User: What is the starting design, and how does it sit on its target?

The target is an ankyrin repeat (ANK_REP_REGION) domain-containing protein from Bruchini, or possibly one domain of it: MATFTPHTEKGRKELKETYFSAVNQGNLHLVTECLRRGQDPNSILDDSAALHIAAEKGDIGLGYILTADERTNVDIRMPSNRRTPLMLATQNERREFVQFLIKRGADSNCSAHNGYTALHIAVKIKCFGIVYDLVNSGANVRLFLTSFFQVFLTKIFS

The starting design is a 65-residue minibinder: NEIEEELRRRAIKIEKLYRKILKLDDEKENASPSGKKKINPKIYKTILELIQEWFAYQKLEKKLQ

Reply: The structures here are computer models, and every effect on binding is predicted from them rather than measured. The binder lays two helices against a largely hydrophobic, helical surface.

From helix 1, Ala11, Ile12 and Glu15 meet the target's Phe157, and Tyr18 rests on its Leu145, Phe149 and Leu153. Asp25 and Asp26 form salt bridges with the target's Arg142. From helix 2, Tyr44 covers the target's Val131 and Tyr132, while Leu50, Ile51 and Trp54 gather around its Phe149. Each candidate is compared with the parent, the best design so far.

User: What happens with Glu15 to Val and Lys28 to Ile, both in helix 1?

Reply: Predicted binding is essentially unchanged, so the starting design remains the parent. Val15 only grazes the target's Leu153 and Phe157, and Ile28 gives up the lysine's faint contact with Val135. The binder's Glu61 gains a salt bridge to the target's Lys155, while Ala11 and Ile12 leave Phe157. Neither new hydrophobic side chain finds much to rest against.

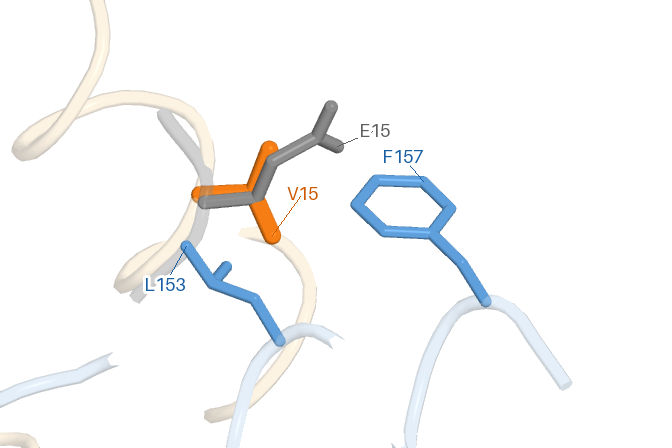
Glu15 to Val near the target's Leu153 and Phe157, with the old side chain gray, the new one orange and target residues blue. Throughout, dashed lines are the polar contacts of just the one model drawn; a bond that most other predictions lack is treated as absent in the text.

User: What about Ile12 to Glu with Tyr18 to Glu?

Reply: This pair is predicted to impair binding and is dropped. In the parent, Ile12 touches the target's Phe157, and Tyr18 spans Leu145, Phe149 and Leu153. The candidate cannot be placed reliably, so its contacts are unknown. Burying carboxylates against such nonpolar residues is probably costly, though the two substitutions cannot be separated.

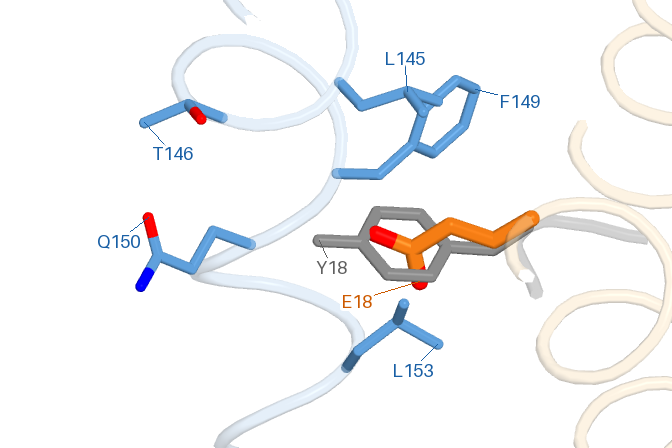
Tyr18 to Glu beside the target's Leu145, Phe149 and Leu153.

User: And Ala11 to Ser alone?

Reply: It is computed to be neutral, and the parent stays. The alanine lies against the target's Phe157, whereas the more polar serine just brushes Ile156. Elsewhere, the binder's Asn40 reaches the target's Asn136 and the Glu61 salt bridge appears, but Ile12 loses Phe157 and Ile51 loses Phe128. The alanine's contact seems dispensable.

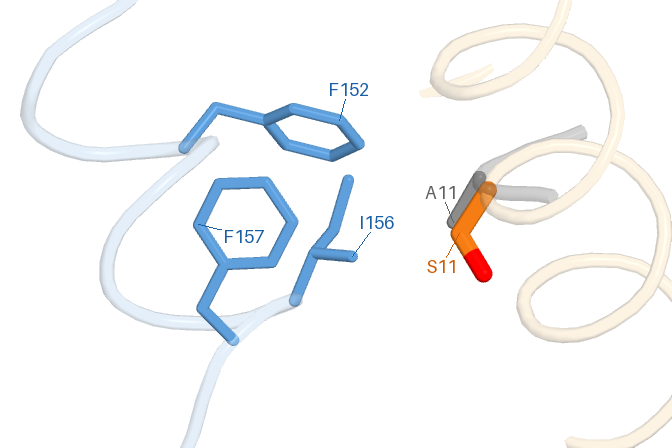
Ala11 to Ser near the target's Phe152, Ile156 and Phe157.

User: In helix 2, how do Tyr44 to Ile and Tyr57 to Val fare?

Reply: Binding is predicted to stay about level, so neither is kept. Ile44 retains the target's Val131 and Tyr132 and adds Val135, and Val57 still meets Phe152. The binder's Ala11 shifts from Phe157 to Ile156, and Ile12 loses Phe157. Branched hydrophobic side chains can apparently stand in for both rings here.

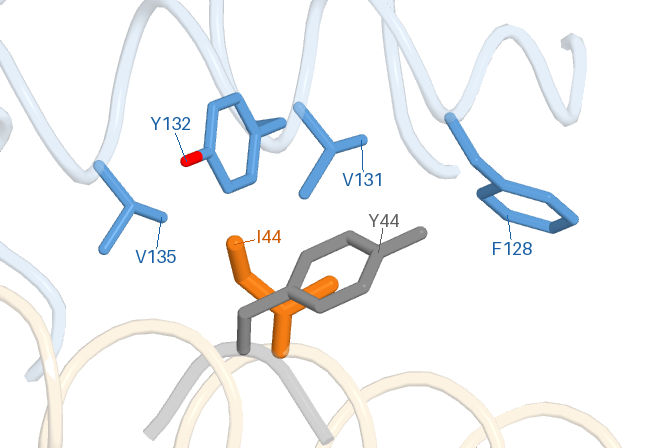
Tyr44 to Ile among the target's Phe128, Val131, Tyr132 and Val135.

User: What comes of Glu15 to Lys with Leu48 to Val?

Reply: Together they are predicted to improve binding, and this candidate becomes the parent. Lys15 keeps the glutamate's contact with the target's Phe157, also lies along Ile156, and hydrogen bonds to the Ile156 backbone. In helix 2, Val48 touches Phe128 just as the leucine does. The Glu61 salt bridge to Lys155 forms, while Ala11 and Ile12 lose Phe157 and Tyr18 loses Phe149.

Lysine offers a long nonpolar stem and a tip that can donate a hydrogen bond to a backbone carbonyl, a combination glutamate and valine lack. That makes it the likelier contributor, although it is not tested alone.

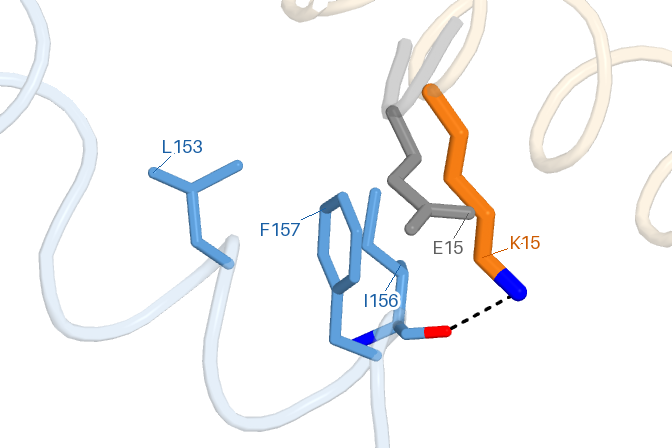
Glu15 to Lys beside the target's Leu153, Ile156 and Phe157.

User: What does Glu4 to Lys do?

Reply: The charge reversal leaves predicted binding much the same and is not adopted. Position 4, early in helix 1, makes no lasting contact with the target as either residue. The binder's Tyr18 picks up the target's Phe157, with no evident benefit.

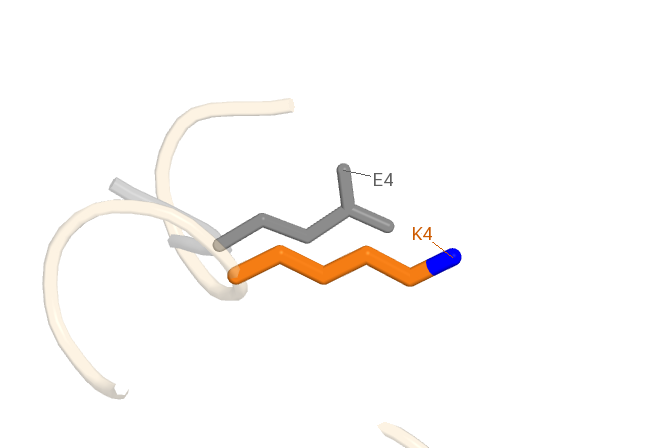
Glu4 to Lys, with no target residue close enough to be drawn.

User: How about Lys28 to His with Ile47 to Val?

Reply: That combination is computed to be unfavorable, so the parent stands. His28 loses a marginal contact with the target's Val135, and Val47, one carbon smaller than isoleucine, hardly reaches Val141. The binder's Asn40 also loses a hydrogen bond to Asn136, Tyr44 loses Phe128 and Ile51 loses Phe149, although Tyr18 gains Phe157. Since the earlier candidate replacing Lys28 is neutral, looser packing along helix 2 is the more plausible cause.

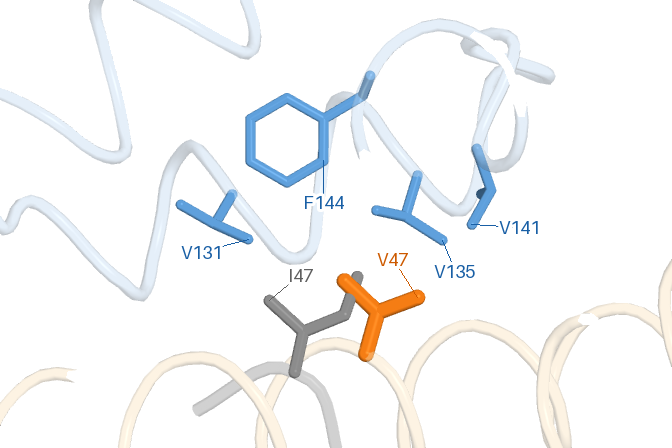
Ile47 to Val near the target's Val131, Val135, Val141 and Phe144.

User: And Lys15 to Trp with Arg19 to Trp?

Reply: These are predicted to impair binding severely and are discarded. Both of the parent's side chains lie against the target's Phe157, and Lys15 supplies the hydrogen bond to the Ile156 backbone. The candidate yields no trustworthy arrangement on the target. Two bulky, rigid rings one helical turn apart may crowd a space that flexible side chains fit, but that is only an inference.

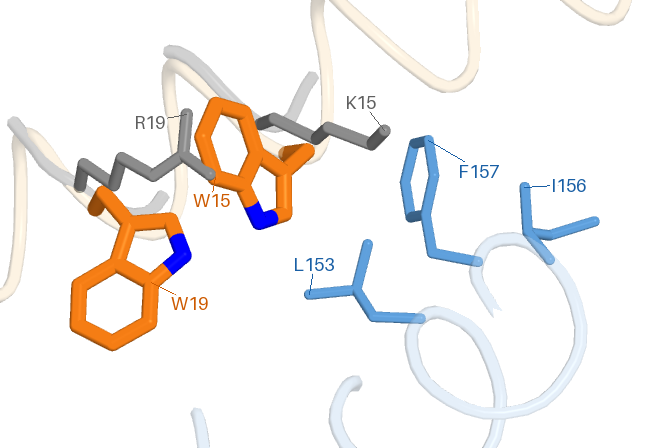
Lys15 to Trp and Arg19 to Trp near the target's Leu153, Ile156 and Phe157.

User: What if Ile43 to Met accompanies Tyr44 to Met?

Reply: The double methionine is computed to be unfavorable and is not carried forward. The parent's Ile43 sits on the target's Val135 and Val141, but Met43 holds neither. Met44 keeps Val131 and Tyr132 while losing Phe128, and the binder's Ile51 loses Phe149. Hydrophobicity alone seems insufficient, perhaps because flexible methionines fill this patch less snugly.

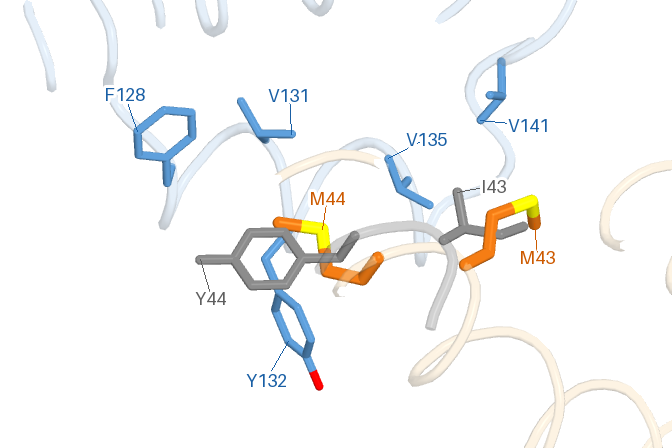
Ile43 to Met and Tyr44 to Met facing the target's Phe128, Val131, Tyr132, Val135 and Val141.

User: How does Glu61 to Asp compare?

Reply: Little changes in predicted binding, and the parent keeps Glu61. Near the end of helix 2, the shorter aspartate trades a salt bridge with the target's Lys155 for a glancing contact. This ion pair appears to contribute little, which fits its presence in earlier neutral candidates.

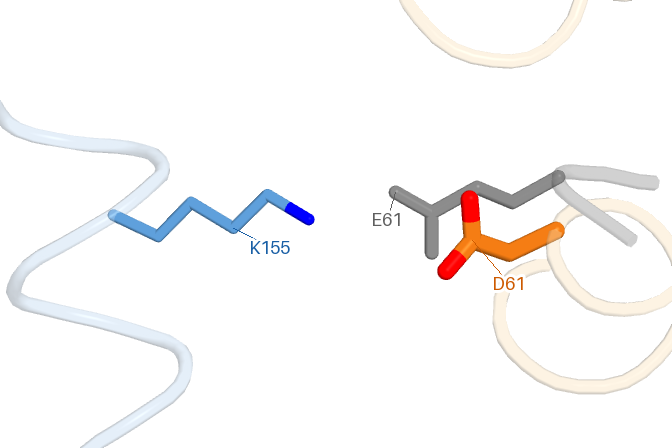
Glu61 to Asp opposite the target's Lys155.

User: What about Tyr44 to Phe with Leu50 to Phe?

Reply: The pair is computed to be neutral, leaving the parent in place. Phe44 meets the target's Phe128, Val131 and Tyr132 as the tyrosine does, without needing a hydroxyl. Phe50 keeps Phe149 and adds Leu145 and Leu153, and the binder's Tyr18 gains Phe157. However, Ile51 loses Phe149 and Trp54 loses Phe148, so the larger ring may gain its contacts at its neighbors' expense.

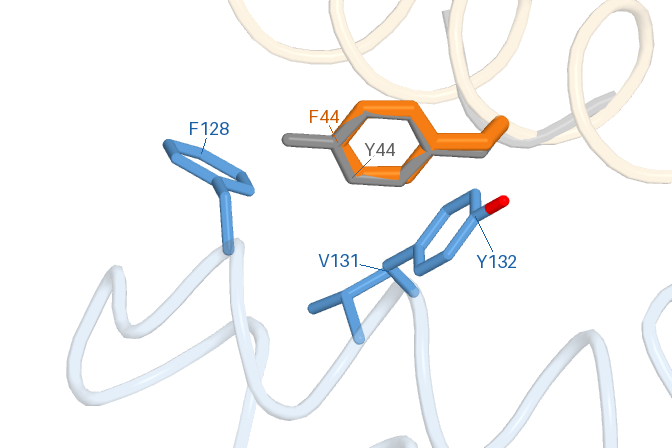
Tyr44 to Phe against the target's Phe128, Val131 and Tyr132.

User: What is the effect of Phe55 to Glu?

Reply: This single substitution is predicted to improve binding, giving a new parent. The phenylalanine in helix 2 rests against Lys126, in a target loop. Glutamate preserves that packing and adds a salt bridge, so the gain probably comes from answering the lysine's positive charge. Elsewhere, the binder's Tyr18 gains Phe157, and Leu22 loses a backbone hydrogen bond with Arg142.

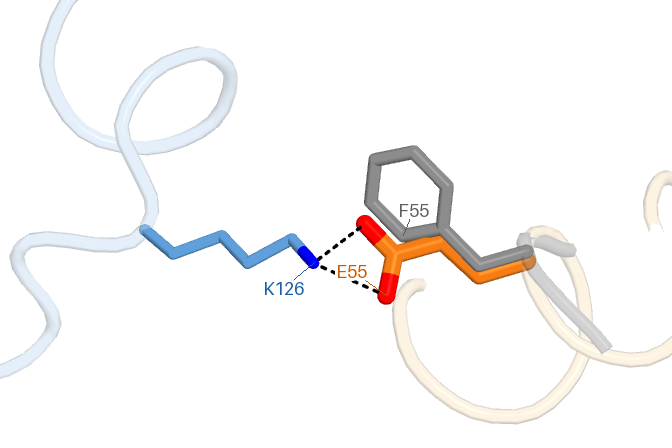
Phe55 to Glu beside the target's Lys126.

User: And Leu50 to Ala?

Reply: Alanine here is computed to be strongly unfavorable, so Leu50 stays. The leucine presses against the target's Phe149, which a methyl group scarcely reaches. Helix 1 suffers too: Ile14 loses Ile156, Lys15 loses its hydrogen bond and Tyr18 loses Phe157. Leu22 regains its hydrogen bond and Ile51 gains Phe148, evidently without compensating. With phenylalanine tolerated earlier, position 50 seems to need hydrophobic bulk, possibly to seat both helices.

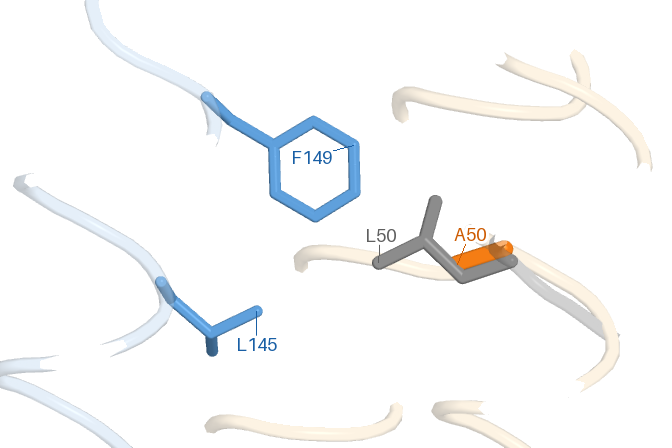
Leu50 to Ala near the target's Leu145 and Phe149.

User: How do Tyr18 to Phe and Ile51 to Leu perform?

Reply: They are predicted to impair binding, and neither is retained. Phe18 keeps the target's Leu145 and Leu153 but loses Phe157. Leu51 keeps Val123 and Phe149 and adds Phe128. The tyrosine's extra reach or the isoleucine's shape may matter, but so modest an exchange of contacts does not clearly explain the result.

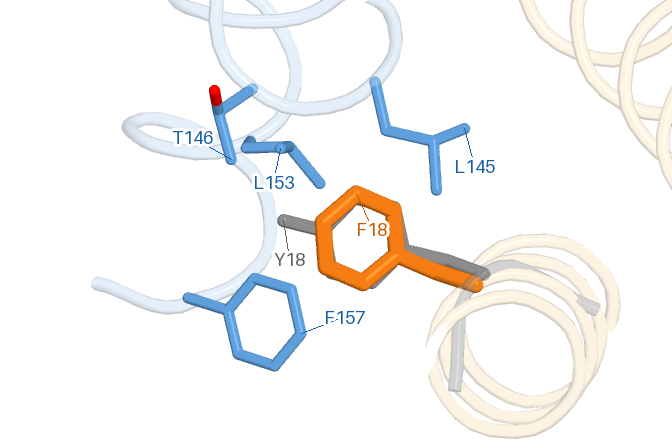
Tyr18 to Phe among the target's Leu145, Leu153 and Phe157.

User: What happens with Asp26 to Tyr and Tyr44 to Phe?

Reply: No appreciable change in binding is predicted, and the parent is kept. Tyr26 gives up the aspartate's salt bridge to the target's Arg142 and finds no stable replacement. Phe44 again preserves the contacts with Phe128, Val131 and Tyr132. The salt bridge therefore looks expendable.

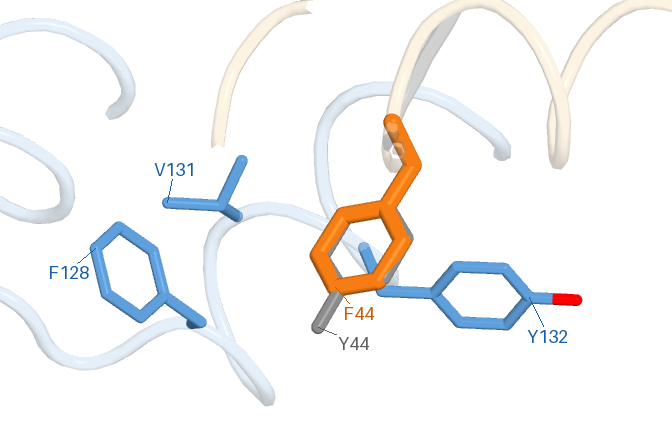
Tyr44 to Phe alongside the target's Phe128, Val131 and Tyr132.

User: And Asp26 to Asn with Tyr57 to Phe?

Reply: This candidate is computed to be unfavorable and is set aside. Uncharged Asn26 only skims the target's Arg142. Phe57 keeps Phe152 and adds Ile156, while the binder's Tyr18 loses Phe157. Earlier candidates shed both the salt bridge and the Tyr57 hydroxyl without a predicted penalty, so the contacts leave this result unexplained.

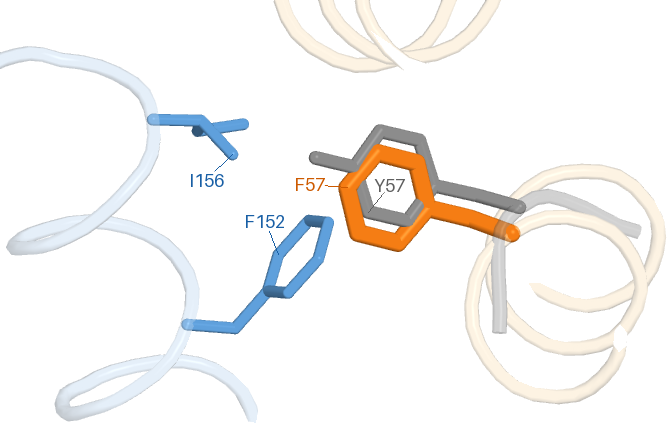
Tyr57 to Phe beside the target's Phe152 and Ile156.

User: What about Tyr44 to Ile with Trp54 to Tyr?

Reply: The substitutions are predicted to impair binding, so the parent holds. Ile44 exchanges the target's Phe128 for Val135, keeping Val131 and Tyr132. Tyr54 retains Phe149 and Phe152 but misses Phe148, which the broader tryptophan covers. The binder's Ile43 also loses Val135, and Ile47 loses Val141. Ile44 appears in an earlier neutral candidate, which points toward the smaller ring at 54, though that comparison involves a different parent.

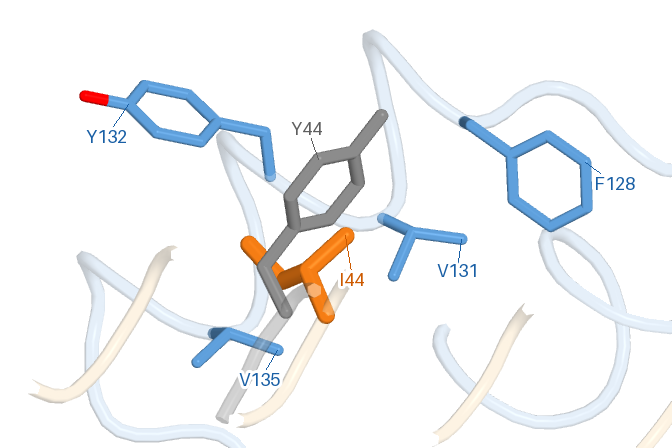
Tyr44 to Ile near the target's Phe128, Val131, Tyr132 and Val135.

User: How does Pro41 to Asp with Tyr44 to Phe fare?

Reply: The pair is computed to be favorable, and the candidate becomes the parent. Pro41, in helix 2, has only slight contact with the target's Tyr132, whereas Asp41 hydrogen bonds to it. The binder's Lys37 also gains a hydrogen bond to Tyr132 and a contact with Asn136. Phe44 keeps the tyrosine's partners, while Lys28 loses a hydrogen bond to the Val135 backbone and Ile47 loses Val141.

Phe44 appears in two neutral candidates, so the new polar contacts around Tyr132 are the likelier explanation, though Asp41 is not tested alone.

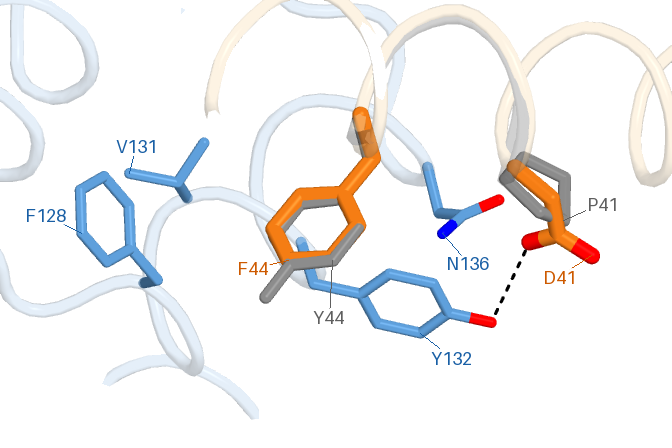
Pro41 to Asp and Tyr44 to Phe near the target's Phe128, Val131, Tyr132 and Asn136.

User: Which design is best overall?

Reply: That last candidate, which carries Glu15 to Lys, Pro41 to Asp, Tyr44 to Phe, Leu48 to Val and Phe55 to Glu. It is predicted to bind far better than the starting design, and its interface is modelled with confidence.

Its sequence is: NEIEEELRRRAIKIKKLYRKILKLDDEKENASPSGKKKINDKIFKTIVELIQEWEAYQKLEKKLQ

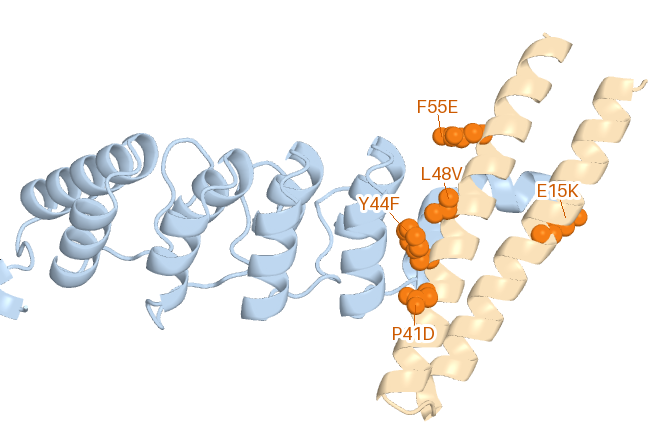
The whole final complex, with the target pale blue, the binder pale orange and the side chains that differ from the start as orange spheres.

User: What does this target want from a binder?

Reply: The predictions favor a well-filled hydrophobic center. The clearest need is a large nonpolar side chain at binder position 50, against the target's Phe149. Evidence from paired substitutions also supports keeping Trp54 across Phe148, Phe149 and Phe152, Tyr18 over Leu145, Leu153 and Phe157, and isoleucines at 43, 47 and 51. Position 44 accepts an aromatic ring against Phe128, Val131 and Tyr132.

Around that center, they favor polar side chains matched to particular target groups: Glu55 for Lys126 and, less certainly, Lys15 for the Ile156 backbone and Asp41 for Tyr132. The salt bridges from binder positions 26 and 61 seem to matter less.

The predictions argue against shrinking position 50 to alanine, and against pairing glutamates at 12 and 18, tryptophans at 15 and 19, or methionines at 43 and 44.